A tryptophan on a short helix marks this site, amid loops that carry both nonpolar and charged side chains. It belongs to the target, a type I restriction enzyme R protein N-terminal domain-containing protein from Sphingobacterium.

Target sequence: MFRPVPLNLPPFPAKISKKQDQYFIFDELRKKHLLLTPEEWVRQHWVSHLNKHYQYPMALMKIEGGLSLNSLQKRSDLVVYDREGSRVLLAEFKAPSVKITEKTFEQIANYNSIYKIPLLLVSNGIEHYYCRIDFEEEKFTFITELPSFGQENFGY

The binder is a 63-residue minibinder that meets the target with two helices.

Starting design: MTEEELERLYAILQEQYAEVKRKILEAAENGASFEEMKRLLSEREQIVDAMAEVYKKLWELSQ

Predicted complex (target, then binder):
Amino acid sequence: MFRPVPLNLPPFPAKISKKQDQYFIFDELRKKHLLLTPEEWVRQHWVSHLNKHYQYPMALMKIEGGLSLNSLQKRSDLVVYDREGSRVLLAEFKAPSVKITEKTFEQIANYNSIYKIPLLLVSNGIEHYYCRIDFEEEKFTFITELPSFGQENFGY
Amino acid sequence: MTEEELERLYAILQEQYAEVKRKILEAAENGASFEEMKRLLSEREQIVDAMAEVYKKLWELSQ
Repeated sequence: MFRPVPLNLPPFPAKISKKQDQYFIFDELRKKHLLLTPEEWVRQHWVSHLNKHYQYPMALMKIEGGLSLNSLQKRSDLVVYDREGSRVLLAEFKAPSVKITEKTFEQIANYNSIYKIPLLLVSNGIEHYYCRIDFEEEKFTFITELPSFGQENFGY
Repeated sequence: MTEEELERLYAILQEQYAEVKRKILEAAENGASFEEMKRLLSEREQIVDAMAEVYKKLWELSQ
């Protein structure tokens, strides 16, 4: 039986199943069971946390695999849209054993130059980094907290 | 170390992480010196590195 390994995120009632000797976790966004990896554990915690704490509707969250940078990475990015259909948050998740540094954001900024998403989240489930991007001034600002969905200046 | 000892160590590290984050925020609000901020950021990095190592072991045992 899977024993949950805690993250620095609120626990959520994960739907975990076992098949053969592998654990699977239900992905509420794609409505299917996925192999339970350390990274997927982080991602599913954040899907719940964004919804429950920051009030981001799950219907506006999408896993966007195969973005234009897919040739160098096999990551599934989480993108959140506003109600007008604009991308407002890009999230990248890492396994807890993977260190996150400020250099991580330099890579994301490069590929975000195409999509111009104003909010970035990078997390390994232990540390969480939030960044607001002003594309007119070409400026990154690290912030201590994400805005709640629909908050004044959301996406601003 | 046993799984139980790793779990206990991990919980201690989580508490230490919360404390150092609080100190960093407080230091920033109070205009702490560059050297004090550098010391706090280094302490946070050491705690995070330890957490990553313990987490990896706990994950292996959870399978």

Every structure and binding effect described here is predicted by computation, not measured.

## Step 1: position 45

Q: Binder E45, in the second helix, forms a salt bridge with target K99. What does E to G at position 45 do?

A: Predicted affinity is about the same, and the starting design stays. Glycine makes no lasting contact, and binder Y17 loses its hydrogen bond to target E127. The salt bridge seems dispensable.

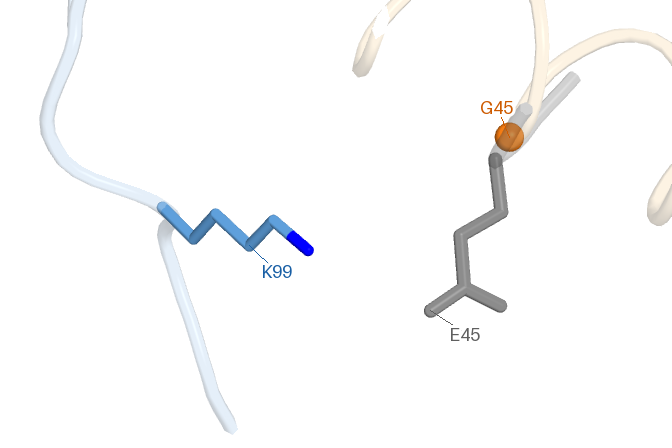
E to G at position 45 near target K99, with the old side chain gray, the new one orange and target residues blue. Each close-up shows one of several predicted models, with close polar atoms joined by dashes; the text follows the consensus of the predictions, so the two can differ.

## Step 2: position 44

Q: Binder R44, in the second helix, pairs with target E127. What follows from R to K at position 44?

A: This replacement is expected to enhance affinity and is carried forward. Lysine keeps the salt bridge and adds a hydrogen bond to target Y129, perhaps because its compact charged tip suits both partners.

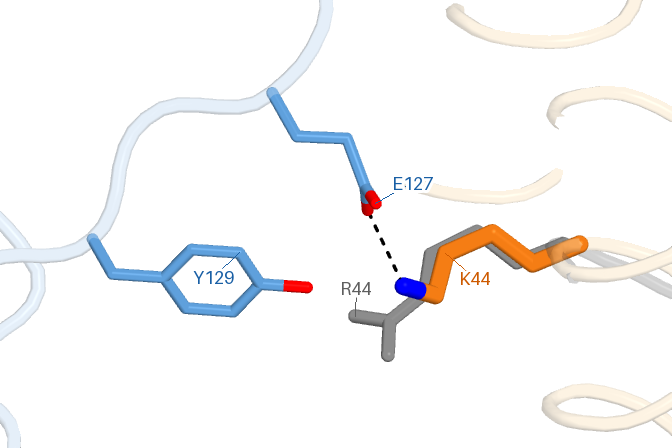
R to K at position 44, with target E127 and Y129.

## Step 3: position 59

Q: Binder W59, late in the second helix, lies against target F2, V5, L36, T37, P38 and W41. How does W to I at position 59 fare?

A: A large loss of affinity is expected, so W59 stays. The binder can no longer be placed reliably. Isoleucine, though nonpolar, is probably too small to cover this patch.

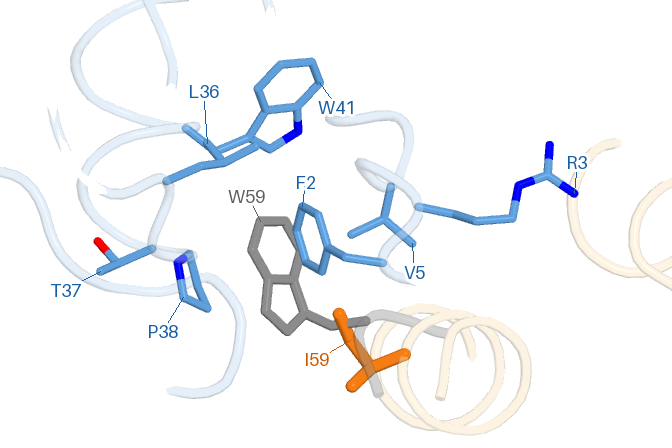
W to I at position 59, with target F2, V5, P38, W41 and neighbors.

## Step 4: position 17

Q: Binder Y17, in the first helix, rests against target E127 and hydrogen-bonds to it. What about Y to N at position 17?

A: It is expected to reduce affinity and is dropped. Asparagine keeps the hydrogen bond but not the packing, suggesting that the ring matters. Binder Q14 also loses its bond to target N8, while binder Y55 gains bonds to target W41 and the V5 backbone.

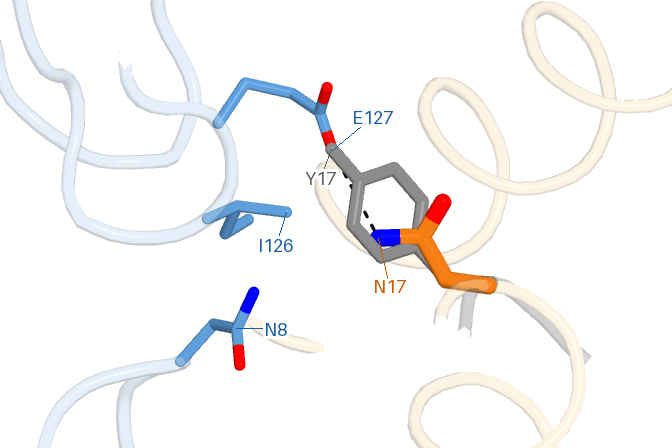
Y to N at position 17, with target N8, I126 and E127.

## Step 5: position 62

Q: Binder S62, near the chain's end, touches target F2. What comes of S to Y at position 62?

A: Predicted affinity falls sharply, and serine stays. Tyrosine leaves F2 to lie along target R3, P4 and V5, hydrogen-bonding to R3. These added contacts do not explain the loss, though the bulky ring may disturb the fit nearby.

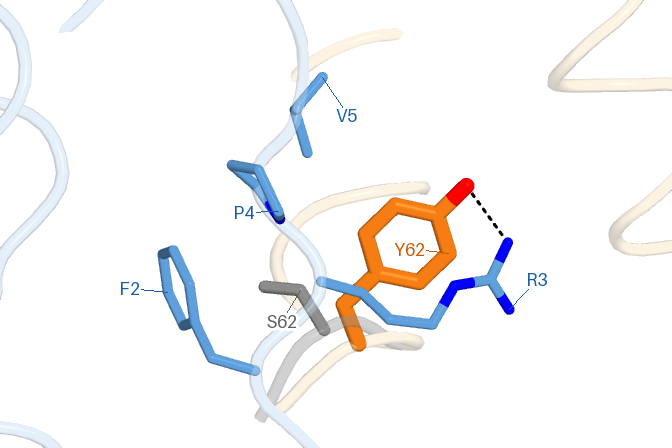
S to Y at position 62, with target F2, R3, P4 and V5.

## Step 6: position 48

Q: Binder V48, midway along the second helix, sits against target E127. What does V to M at position 48 do?

A: Methionine is expected to reduce affinity and is set aside. It reaches target I126 as well as E127, and binder K56 meets target S97. Despite the wider contact, a long, flexible side chain may fit less well than compact valine.

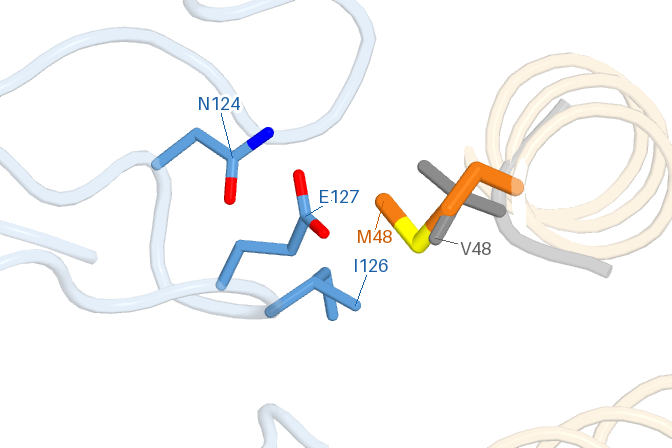
V to M at position 48, with target N124, I126 and E127.

## Step 7: position 44

Q: Binder K44 bonds with target E127 and Y129. What follows from K to L at position 44?

A: Lower affinity is expected, so lysine remains. Leucine only grazes E127, and binder Y17 loses its hydrogen bond there. The likely cause is that leucine offers neither a charge nor a side-chain hydrogen bond.

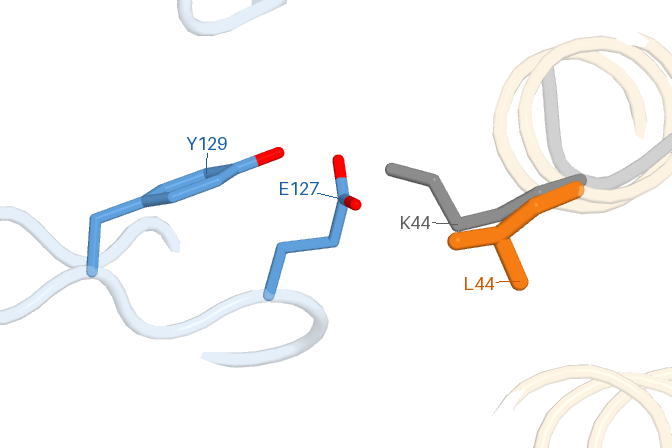
K to L at position 44, with target E127 and Y129.

## Step 8: position 55

Q: Binder Y55, in the second helix, contacts target V5, L7 and P96. How does Y to W at position 55 fare?

A: It is expected to enhance affinity and joins K44 in the best design so far. Tryptophan keeps those contacts, reaches target P38 and hydrogen-bonds to the backbone of target P6. Its larger ring probably fills this nonpolar patch better while supplying an NH donor.

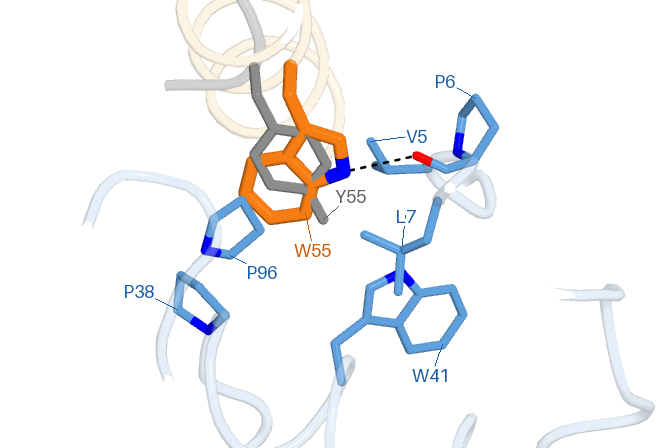
Y to W at position 55, with target V5, P6, L7, P38, W41 and P96.

## Step 9: position 10

Q: Binder Y10, in the first helix, lies against target P6. What about Y to N at position 10?

A: The replacement is expected to reduce affinity and is not kept. Asparagine hardly reaches P6, and the hydrogen bonds from binder Q14 and Y17 to target N8 and E127 disappear. Aromatic rings stack well on proline, and this one may steady the first helix.

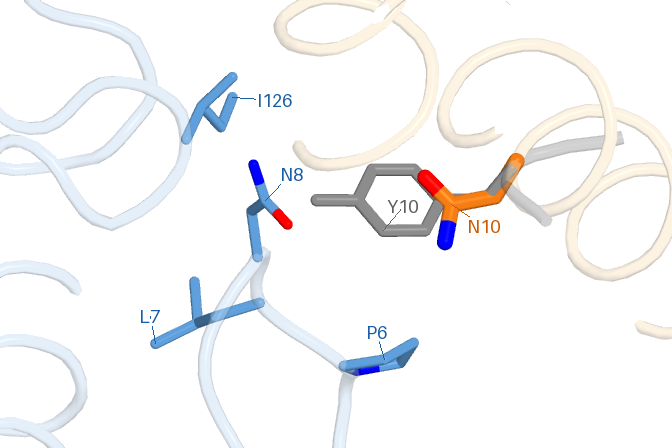
Y to N at position 10, with target P6, L7, N8 and I126.

## Step 10: position 56

Q: Binder K56, in the second helix, has no lasting target contact. What does K to D at position 56 do?

A: No real change in affinity is expected, and lysine stays. Aspartate just brushes target S97, so the charge here seems to matter little.

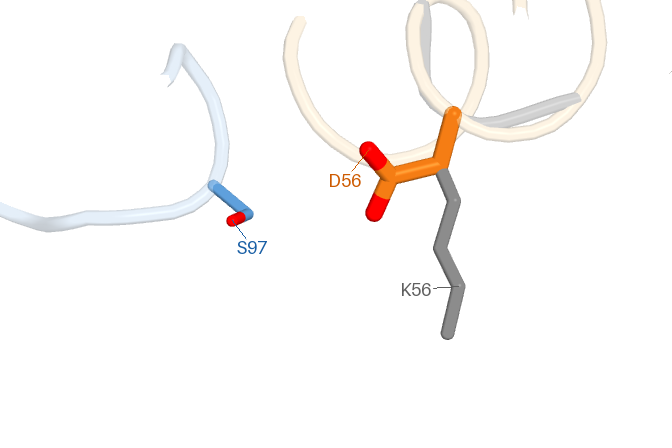
K to D at position 56, with target S97.

## Step 11: position 12

Q: Binder I12, in the first helix, makes no regular contact with the target. What comes of I to E at position 12?

A: Predicted affinity holds level, and I12 is retained. Glutamate also stays clear of the target, which probably explains the indifference.

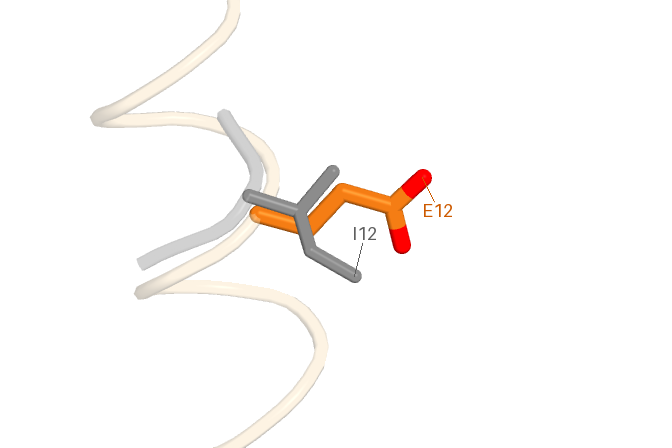
I to E at position 12, with no target residue close enough to draw.

## Step 12: position 34

Q: Binder F34, early in the second helix, lies away from the target. What follows from F to A at position 34?

A: Alanine is expected to enhance affinity and is carried forward with K44 and W55. It makes no target contact either, while binder E45 loses its salt bridge with target K99 and sits near the like charge of target E127. The contacts do not explain the gain.

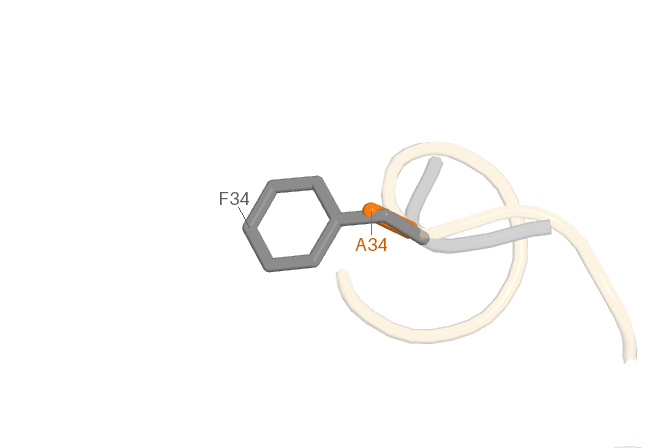
F to A at position 34, with no target residue close enough to draw.

## Step 13: position 51

Q: Binder M51, in the second helix, presses against target I126. How does M to K at position 51 fare?

A: It is expected to reduce affinity greatly, so methionine stays. Lysine still meets I126 and binder W55 gains contact with target W41, but binder Q14 loses its bond to target N8. Placing a charge against nonpolar I126 is probably costly.

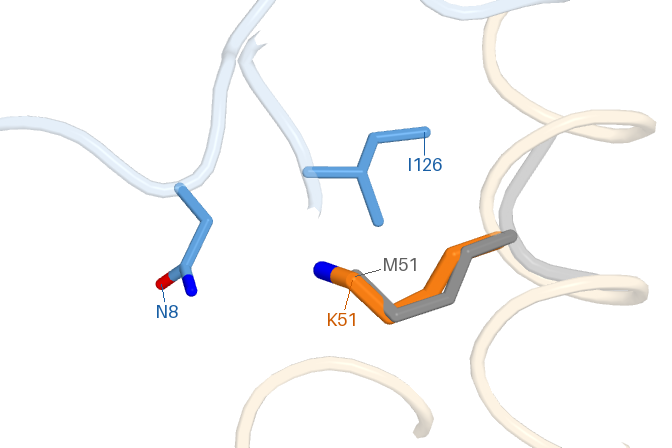
M to K at position 51, with target N8 and I126.

## Step 14: position 59

Q: Binder W59 covers the target patch that includes F2, V5, P38 and W41. What about W to Q at position 59?

A: A steep drop in affinity is expected, and tryptophan remains. As with isoleucine, no dependable binding arrangement emerges. Polar and nonpolar substitutes both fall short, suggesting a need for the broad ring.

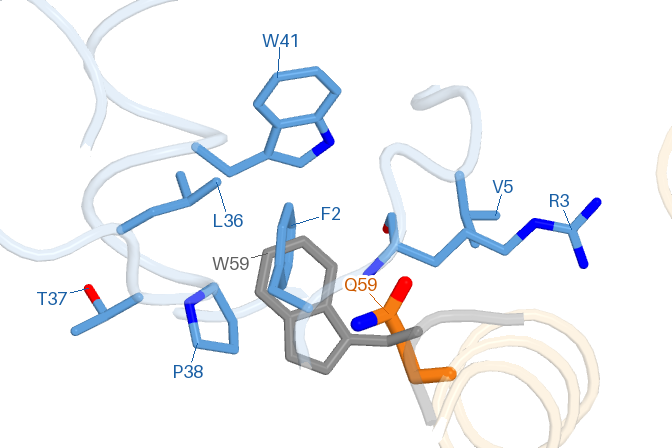
W to Q at position 59, with target F2, V5, P38, W41 and neighbors.

## Step 15: position 3

Q: Binder E3, at the start of the first helix, touches target R3 and forms a salt bridge with it. What does E to L at position 3 do?

A: Affinity is expected to stay much the same, and E3 is kept. Leucine still touches R3, and binder W55 gains contact with target W41. The salt bridge appears to add little.

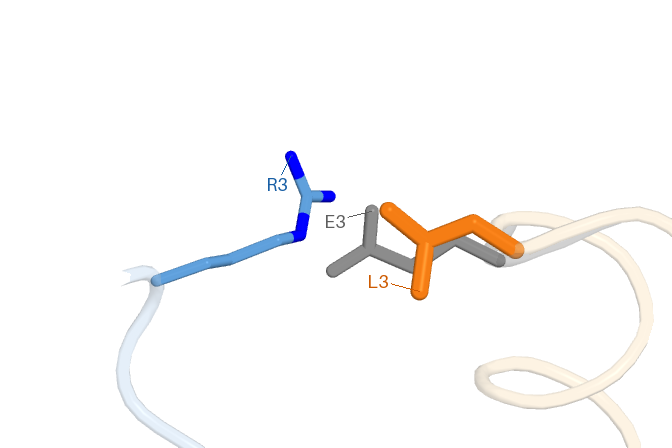
E to L at position 3, with target R3.

## Step 16: position 58

Q: Binder L58, late in the second helix, rests on target V5 and P6. What comes of L to F at position 58?

A: Predicted affinity declines, so leucine stays. Phenylalanine meets the same residues, and binder E45 returns from target E127 to pair with target K99. The contacts give no clear reason, though the rigid ring may fit less comfortably.

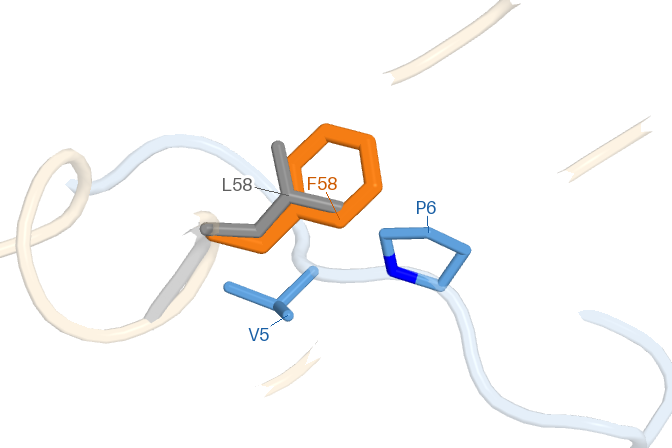
L to F at position 58, with target V5 and P6.

## Step 17: position 48

Q: Binder V48 lies against target E127. What follows from V to E at position 48?

A: This is expected to reduce affinity and is dropped. Glutamate puts a negative charge against E127, which loses its contacts with binder Y17 and its salt bridge with binder K44, though binder E45 regains target K99. Repulsion is a likely cause, and methionine's result suggests that length may also count.

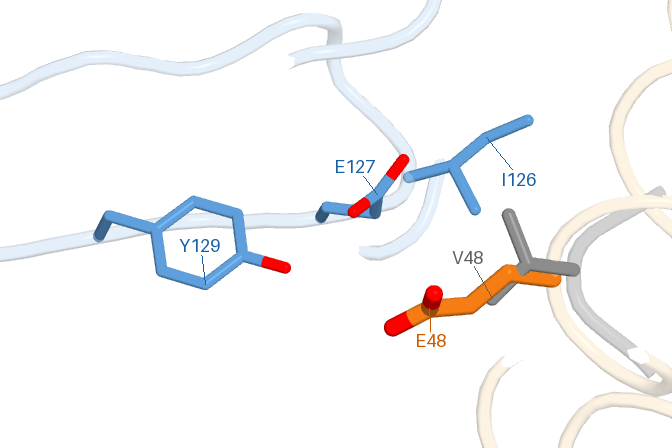
V to E at position 48, with target I126, E127 and Y129.

## Step 18: position 3

Q: Binder E3 pairs with target R3. How does E to R at position 3 fare?

A: Little change in affinity is expected, and glutamate stays. The new arginine lies against target R3 despite their like charges and hydrogen-bonds to the backbone of target R3 and P4. Binder E45 also moves away from target E127. Position 3 seems to tolerate negative, neutral and positive side chains.

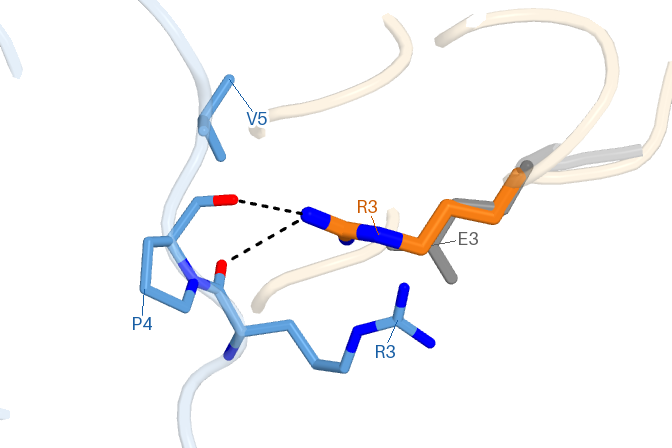
E to R at position 3, with target R3, P4 and V5.

## What this target wants

The overall best design carries R to K at position 44, Y to W at position 55 and F to A at position 34. Its interface is modelled with confidence, and it is expected to bind much more strongly than the starting design.

Final design: MTEEELERLYAILQEQYAEVKRKILEAAENGASAEEMKRLLSEKEQIVDAMAEVWKKLWELSQ

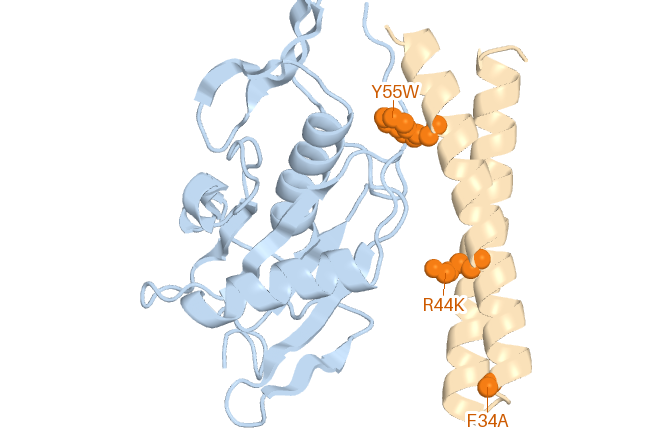
The final complex, with the target pale blue, the binder pale orange and side chains that differ from the start as orange spheres.

The predictions favor tryptophans at binder positions 55 and 59, covering the nonpolar surface around target V5, P38 and W41. Beside them they favor leucine at 58, small serine at 62, and tyrosine at 10 against target P6. Around target I126, E127 and Y129, they favor uncharged methionine at binder position 51, compact valine at 48, tyrosine at 17 and positively charged lysine at 44.

Binder positions 3, 12, 45 and 56 tolerate the replacements tried, and alanine is favored at 34 for reasons that remain unclear. The predictions argue against shrinking the aromatic residues at 10, 17 and 59, enlarging 48, 58 or 62, removing the charge at 44, and placing a positive charge at 51 or a negative one at 48.